The starting design is a nanobody that sits against a mostly helical surface of its target, a DUF3572 domain-containing protein from Erythrobacteraceae. Every structure and outcome described here is a computed prediction, and none comes from an experiment.

Target sequence: MGDKYSYEKAFTIPQPPDSRFEDNSLSAQTLALAAIGWLVGDAERAERYMAMTGLDPDALRNGLADDAVLASILEFLTNYEPDLIKAAEALATTPEEIVAAHQELAQ

Starting nanobody: EVQLVESGGGLVQPGGSLTLSCAASGFTVSTTPMAWYRQAPGKKRELVAFINNLMDPSYMDSVKGRFTISRDNAKNSVYLQMNSLRAEDTAVYYCAAIGIPGRLPSWGQGTLVTVSS

The predicted pose of the binder on its target:
């Protein structure tokens, strides 16, 4: 990704002056979108997610602009600690940040 | 050094077309989830289109069938083809890289699309 998403460099990029870029809701949506690749990249995980939500792959794809669908992605991760821990590692974040993001989207 | 530079915005009449471009540097577009967002005055920023390498592209309902997101890996660029434009599509459009640490997308400065007769 940029080889490894250039995480530290991207994080140090000057923030825009417009406070709209610092919205907690947008941050939570971003984390959910980033998690999709990890979630569907393993067939067993994807099947468990689909079973939990009743969504099929098309419904998931078509709902990515919907906060309820994004919240369900994070809810799935928070409901099973081994997935939560692995997802946090893959996304270079913490389990606590994933939980907070879920709470943000669920309100 | 992640940078995203949007271009291609402009003034267009209803029913018209525009192609937005997003030139990326500091990361590889082909392996990074990418999105277009838009923000109209007084409204919150909304996801317009999303692409990754595991799923077919995703679109918000109001643009399905009219907009197409695509990538050109050789140019490390993302595009948004906008057809059948409507006044409601007027907004600043932002290219975004998703999944670089955590909290916010990496954004460009945006490109303005105005749909008006």
């Amino acid at each position: 990704m940029g080889d490894k998403y250039s995480y530290e460099k991207a994080f140090t990029i000057p923030q825009p002056p417009d406070s709209r870029f610092e919205d907690n809701s947008l941050s939570a949506q971003t984390l959910a979108l980033a998690a999709i690749g990890w979630l569907v990249g393993d067939a067993e995980r994807a099947e468990r997610y689909m079973a939990m939500t009743g969504l099929d792959p098309d419904a998931l794809r078509n709902g990515l602009a919907d906060d309820a669908v994004l919240a369900s992605i994070l809810e799935f991760l928070t409901n099973y600690e081994p997935d939560l821990i692995k997802a946090a590692e893959a996304l270079a974040t913490t389990p606590e940040e994933i939980v907070a993001a879920h709470q943000e989207l669920a309100q | 050094e992640v940078q995203l530079v949007e271009s291609g915005g402009g003034l267009v009449q209803p029913g018209g077309s525009l192609t937005l471009s997003c030139a990326a540097s500091g990361f590889t577009v082909s392996t990074t989830p990418m999105a277009w967002y838009r923000q109209a005055p007084g409204k919150k920023r909304e996801l317009v289109a999303f692409i990754n390498n595991l799923m077919d592209p995703s679109y918000m309902d109001s643009v399905k069938g009219r907009f197409t997101i695509s990538r050109d890996n050789a140019k490390n660029s993302v595009y948004l083809q906008m057809n059948s434009l409507r006044a409601e599509d007027t907004a600043v459009y932002y290219c975004a890289a998703i999944g670089i640490p955590g909290r916010l997308p990496s954004w460009g400065q945006g490109t303005l699309v105005t749909v008006s007769s």

Numbering runs sequentially along each chain, without an antibody scheme, and residues belong to the binder unless marked as the target's. In CDR2, F50 lies against target L33 and L64, L54 against target G37 and V40, and M55, D56 and S58 gather around target R61. In CDR3, I98 covers target T30, L33 and A34, while R103 makes polar contacts. L104 and P105 join framework Y37 and W107 around target L26, and framework L47 meets target L33 and A65. Each round applies swaps to the parent sequence, the best design so far, and is judged against it.

Round 1 pairs P33W with R103Q, and predicted binding is sharply reduced. P33 in CDR1 has no steady target contact, whereas R103 forms a salt bridge with target E97 and a backbone hydrogen bond to target S27. The variant cannot be placed reliably. Lost charge or added bulk could be responsible.

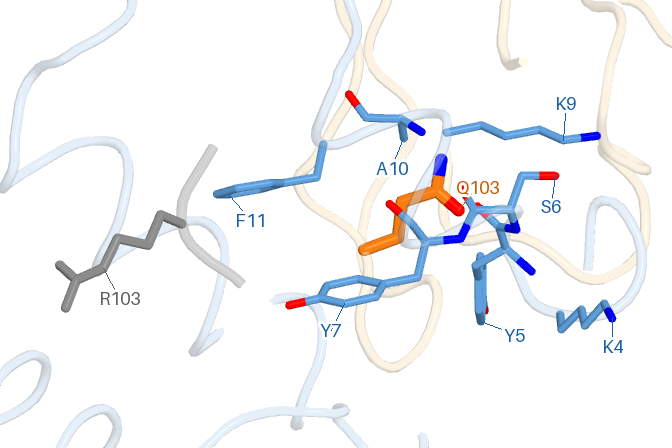
R103Q overlaid on the parent's pose near target Y5, Y7 and F11, with the old side chain gray, the new one orange and target residues blue. Throughout, dashed lines are the polar contacts of just the one model drawn; a bond that most other predictions lack is treated as absent in the text.

Round 2 tries D56W alone, which is expected to hurt. D56 rests against target R61, and with tryptophan there the binding mode becomes uncertain. A compact acid probably suits the positively charged arginine better than a large neutral ring does.

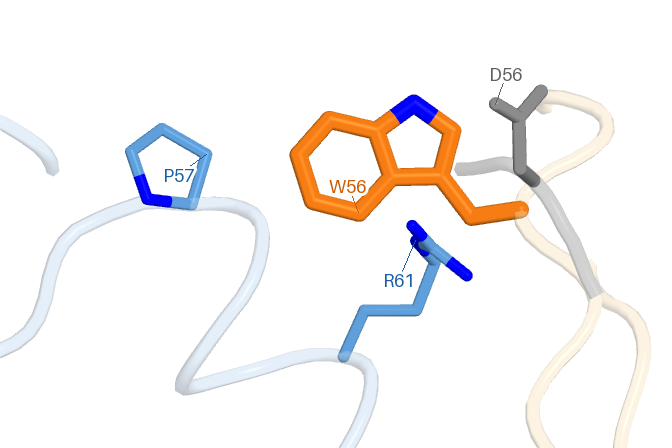
D56W overlaid on the parent's pose, with target P57 and R61.

In round 3, S58I and R103Y make the modelled interaction much weaker. S58 hydrogen-bonds to the backbone of target R61 and touches target L64. Isoleucine has no hydroxyl for that bond, and tyrosine has no charge for target E97. Either loss might explain why no dependable pose emerges.

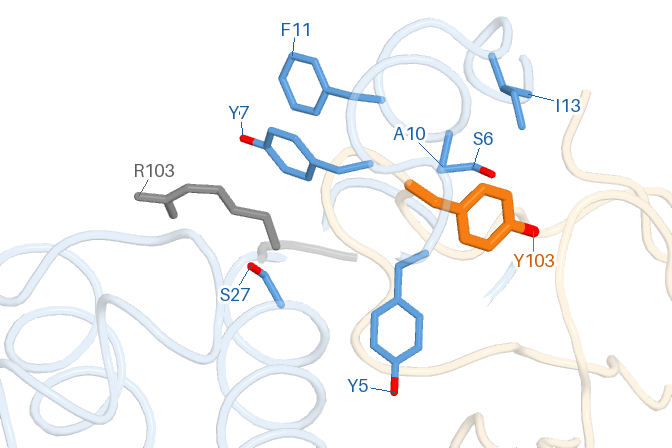
R103Y overlaid on the parent's pose near target Y7, F11 and S27.

Round 4 makes the CDR3 swap P101H, and predicted binding is essentially unchanged. The pose moves, but neither proline nor histidine holds a steady target contact, which may be why the swap matters little. The parent sequence stays.

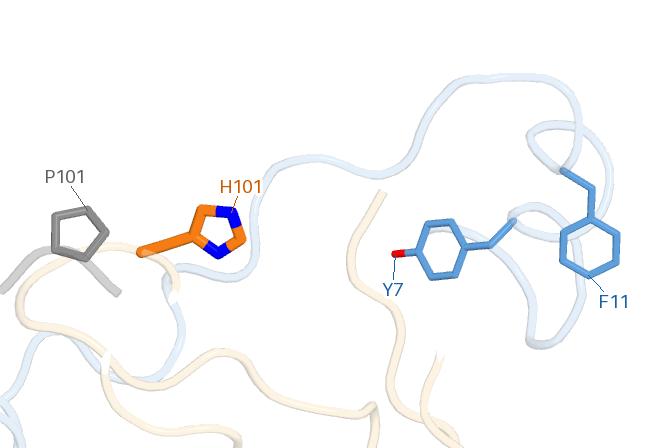
P101H with target Y7 and F11.

Round 5 combines M55Q and G99V, a pair expected to hurt considerably. M55 lies against target I36 and R61, and G99 only grazes target A34. The variant has no trustworthy pose. Glutamine may be too polar for methionine's site, or branched valine may strain CDR3.

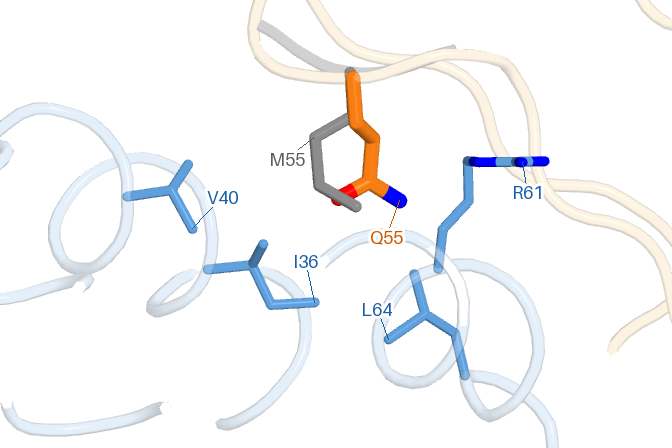
M55Q overlaid on the parent's pose among target I36, V40, R61 and L64.

With P33L, D56Q and P101V in round 6, the modelled interaction gets weaker. Neither proline has a steady partner on the target, while D56 meets target R61. Neutralizing that acid or loosening the loops could be costly, but the variant's placement is too uncertain to tell.

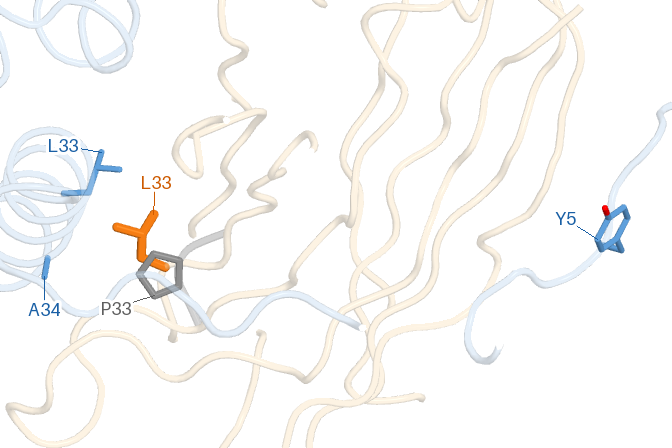
P33L with target Y5, L33 and A34.

Round 7 brings L54I, D56E and P105A, and predicted binding is greatly improved. I54 keeps leucine's contacts with target G37 and V40, and E56 stays against target R61, offering the same charge on a longer arm. A105 retains target T30 but gives up target L26. The pose shifts, and L104 gains target L31. The surfaces may simply fit better, though no single swap can take the credit. All three enter the parent sequence.

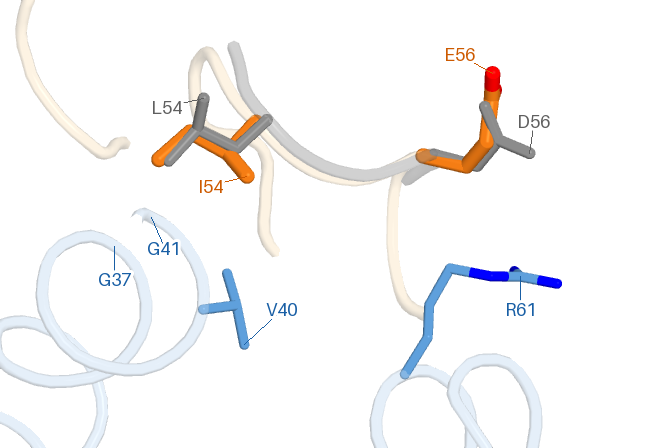
L54I and D56E with target G37, V40, G41 and R61.

Round 8 tests S58V with I98L, and the modelled interaction gets far weaker. V58 touches target L64 and A65 but lacks serine's hydrogen bond to target R61. L98 keeps target T30 and A34 while losing target L33. As the binder moves, Y37 gains a hydrogen bond to target T30, but L47 and F50 leave target L64 and P57 loses its backbone bond to target R61. Together, two modest swaps seem to loosen the hold of CDR2.

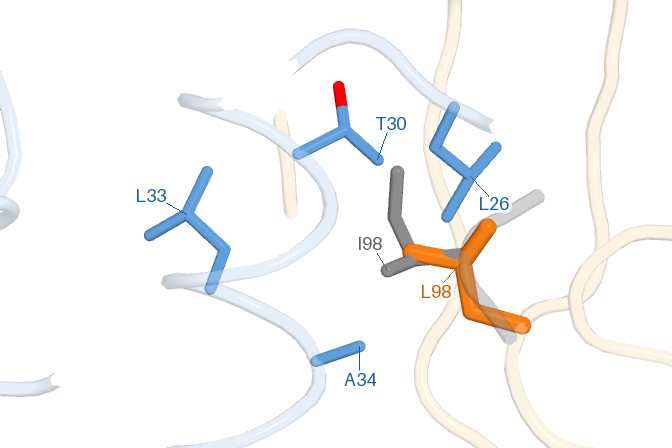
I98L with target L26, T30, L33 and A34.

F50W, S58G and I98H, in round 9, are expected to hurt badly. F50 and I98 share target L33, S58 bonds to target R61, and no reliable pose survives their replacement. A larger ring, a missing hydroxyl and a polar histidine on a largely nonpolar patch are all plausible causes.

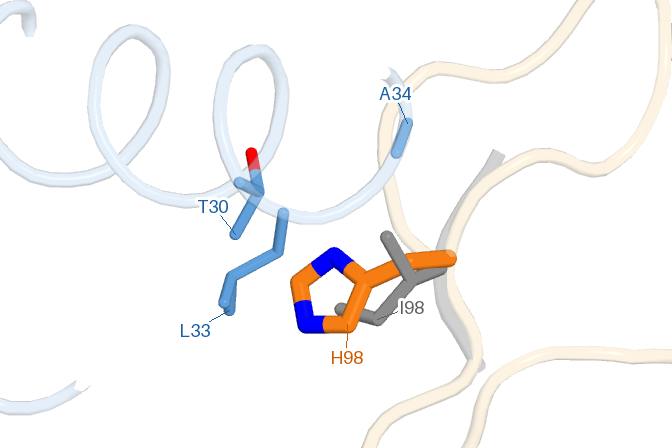
I98H overlaid on the parent's pose, with target T30, L33 and A34.

Round 10 introduces F50Y and S58L, and predicted binding is greatly reduced. Tyrosine adds a hydroxyl where F50 meets the hydrophobic target L33 and L64, while leucine removes one beside the backbone of target R61. Both may mismatch their surroundings, although the new contacts cannot be established.

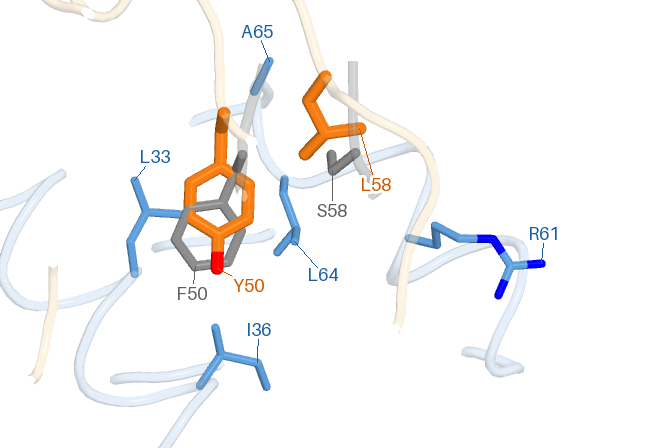
F50Y and S58L with target L33, R61 and L64.

In round 11, Y59D and G99M leave the modelled interaction much weaker. Y59 brushes target N62, and D59 has no steady contact. M99 reaches target A34 and L91, and in the shifted pose M60 meets target L64 and Y94 meets target P16. However, P57 and S58 lose their hydrogen bonds to target R61, and S58 leaves target L64. The added packing apparently cannot make up for this.

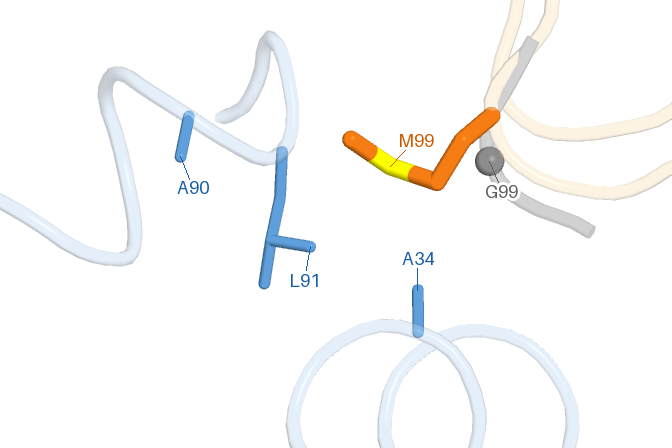
G99M with target A34, A90 and L91.

Round 12 makes the single swap L104I, which is expected to help. Leucine at this CDR3 position touches target L31, and isoleucine keeps that contact while adding target T30. The two are the same size, so branching nearer the backbone probably fits the helix better. I104 joins the parent sequence.

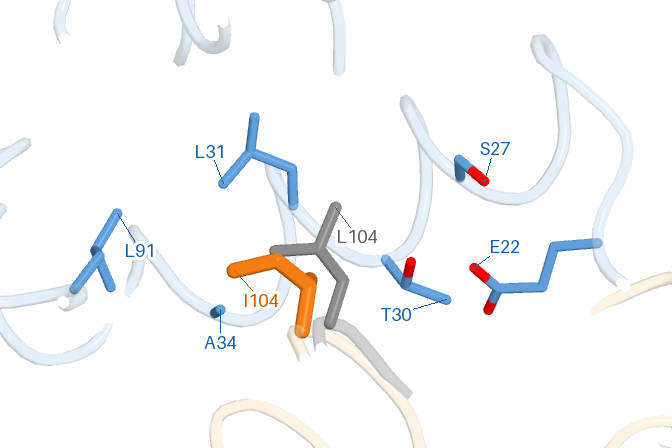
L104I with target S27, T30, L31 and A34.

With P57V in round 13, predicted binding is sharply reduced. P57 hydrogen-bonds to target R61 through its backbone, and the valine variant finds no convincing pose. Valine has the same backbone carbonyl, so proline's contribution may be its ring, holding CDR2 in shape for the bond.

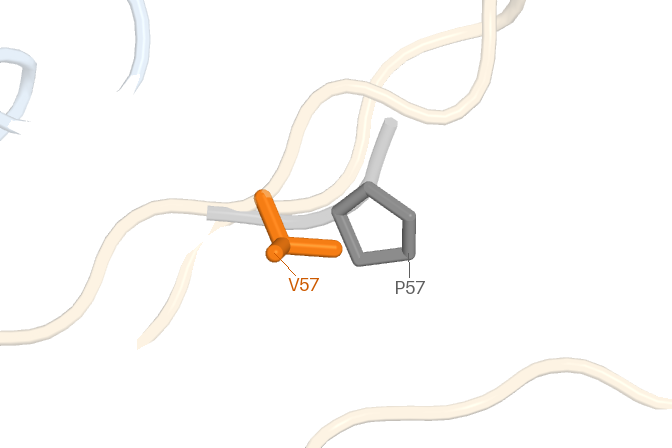
P57V, with no target residue near enough to draw.

Round 14 joins I98Y to A105T, and the modelled interaction gets far weaker. I98 and A105 both rest on target T30, with I98 also spanning target L33 and A34. The variant's position is unresolved. Both replacements are larger and carry hydroxyls, and either could crowd the helix.

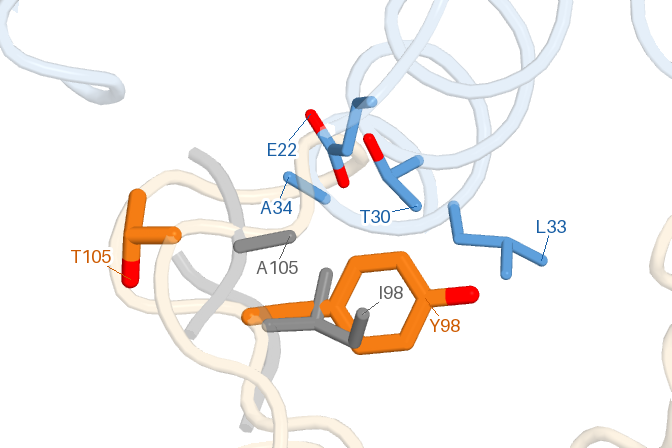
I98Y and A105T overlaid on the parent's pose near target E22, T30, L33 and A34.

Round 15 tries I98Q by itself, and it is expected to hurt severely. Isoleucine's fit against target T30, L33 and A34 gives way to an uncertain pose. With nothing else changed, this suggests that a flexible polar amide is a poor substitute for branched hydrocarbon here.

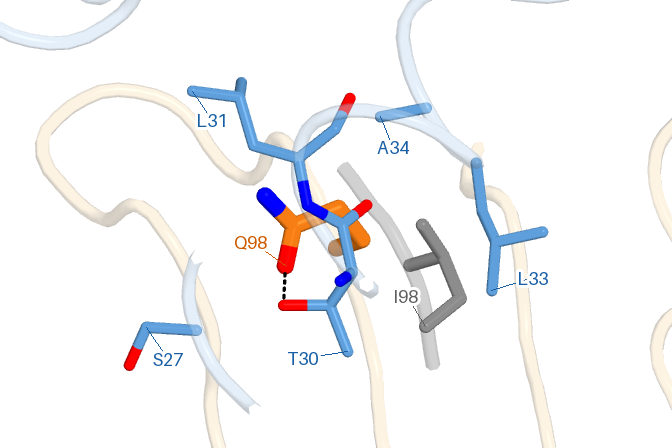
I98Q with target T30, L33 and A34.

Round 16 applies E56G, R103Q and I104L, and predicted binding is strongly reduced. G56 only skims target R61, where glutamate makes fuller contact. R103 by now merely brushes target R20, and Q103 has no steady partner. L104 keeps target T30 and L31. The pose shifts, bringing M55 to target L60 but taking L47 off target L64 and A105 off target T30. Losing the acid is a plausible cause, and reversing round 12 may add to the cost.

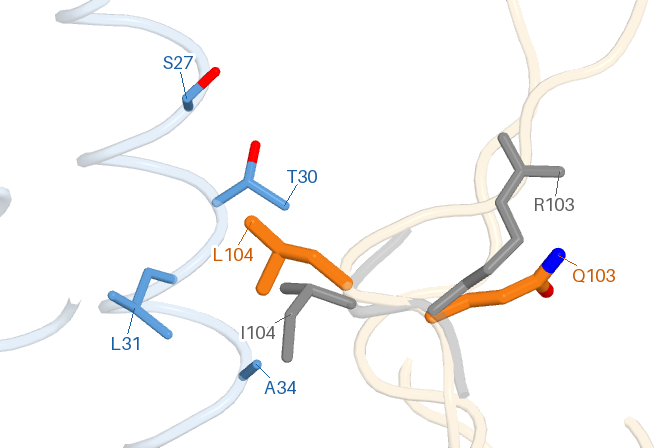
I104L and R103Q, with the old binder overlaid on the new pose, near target S27, T30, L31 and A34.

P57W and R103Q make the modelled interaction much weaker in round 17. P57 bonds to target R61, R103 has only a glancing contact with target R20, and the variant cannot be positioned with confidence. Given round 13, losing proline is the likelier cause, though R103Q is not tested alone.

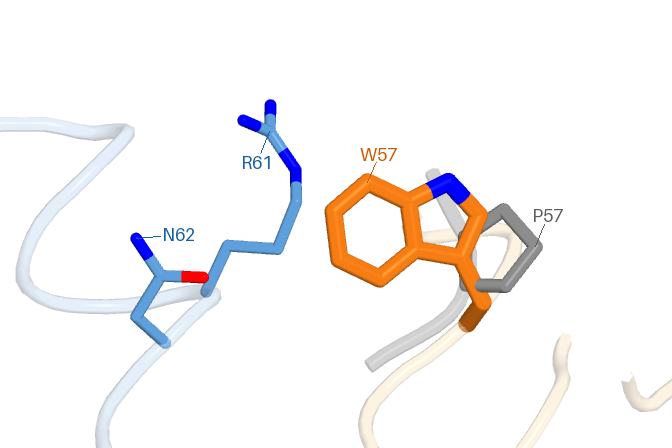
P57W with target R61 and N62.

Round 18 pairs N52Q with G99N, and predicted binding is improved. In CDR2, Q52 grazes target I36 just as asparagine does. N99 settles against target A34, which glycine hardly reaches. I104 also gains target A34, while M55 loses target I36. Fuller CDR3 packing may explain the gain, but the swaps are not separated. Both pass into the parent sequence.

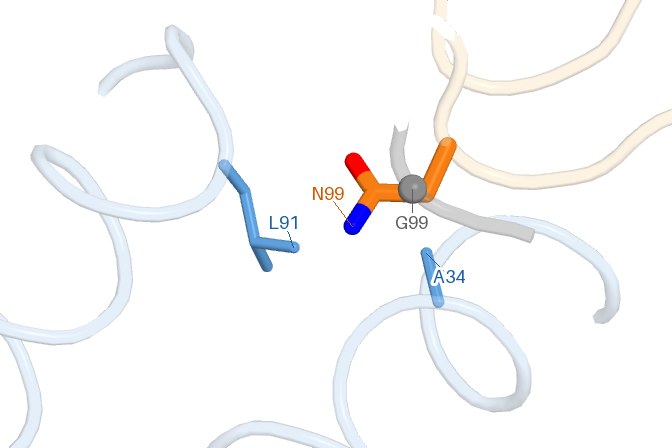
G99N with target A34 and L91.

Round 19 tests Q52V and E56G, which are expected to hurt substantially. Position 52 trades a faint contact with target I36 for one with target G37, and G56 scarcely reaches target R61. In the shifted pose, L47, I104 and A105 lose target L64, A34 and T30, respectively. The resemblance to round 16 points toward the shared E56G without proving it.

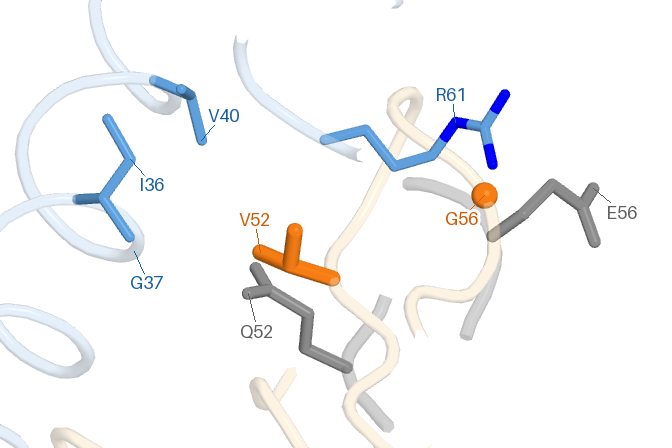
Q52V and E56G with target I36, G37, V40 and R61.

The best design overall is the round 18 variant, carrying N52Q, L54I, D56E, G99N, L104I and P105A. Its predicted binding is greatly improved over the start, and its interface is modelled with confidence.

Final nanobody: EVQLVESGGGLVQPGGSLTLSCAASGFTVSTTPMAWYRQAPGKKRELVAFIQNIMEPSYMDSVKGRFTISRDNAKNSVYLQMNSLRAEDTAVYYCAAINIPGRIASWGQGTLVTVSS

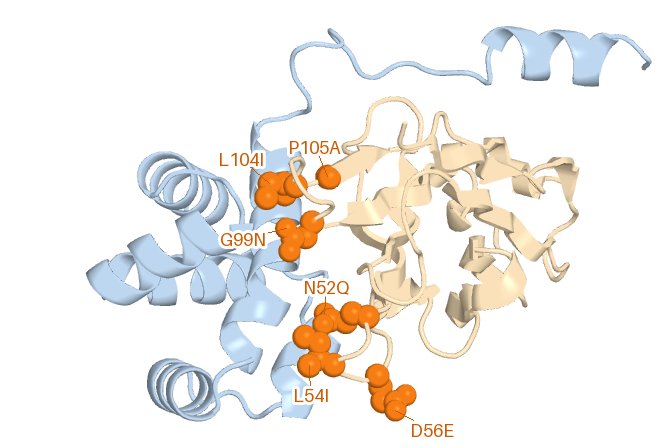
The final complex, with the target pale blue, the binder pale orange and side chains that differ from the start as orange spheres.

Against this target, the predictions favor closely fitted hydrophobic side chains along the helix bearing target T30, L31, L33 and A34. Isoleucine at 98 and 104 has support from single swaps, while N99 and the small A105 are favored as parts of combinations. L47 and F50 cover target L33 and L64, I54 meets target I36 and V40, and framework Y37, R45 and W107 surround target L26, with W107 also hydrogen-bonding to target E22.

Around target R61, the predictions favor keeping M55, an acid at 56, proline at 57 and serine at 58, the last two supplying hydrogen bonds. They disfavor tryptophan at 56, valine at 57 and glutamine at 98. On the less direct evidence of combined swaps, they also disfavor glycine at 56, larger rings at 50, leucine or aromatics at 98, and any added packing that costs the hydrogen bonds to target R61.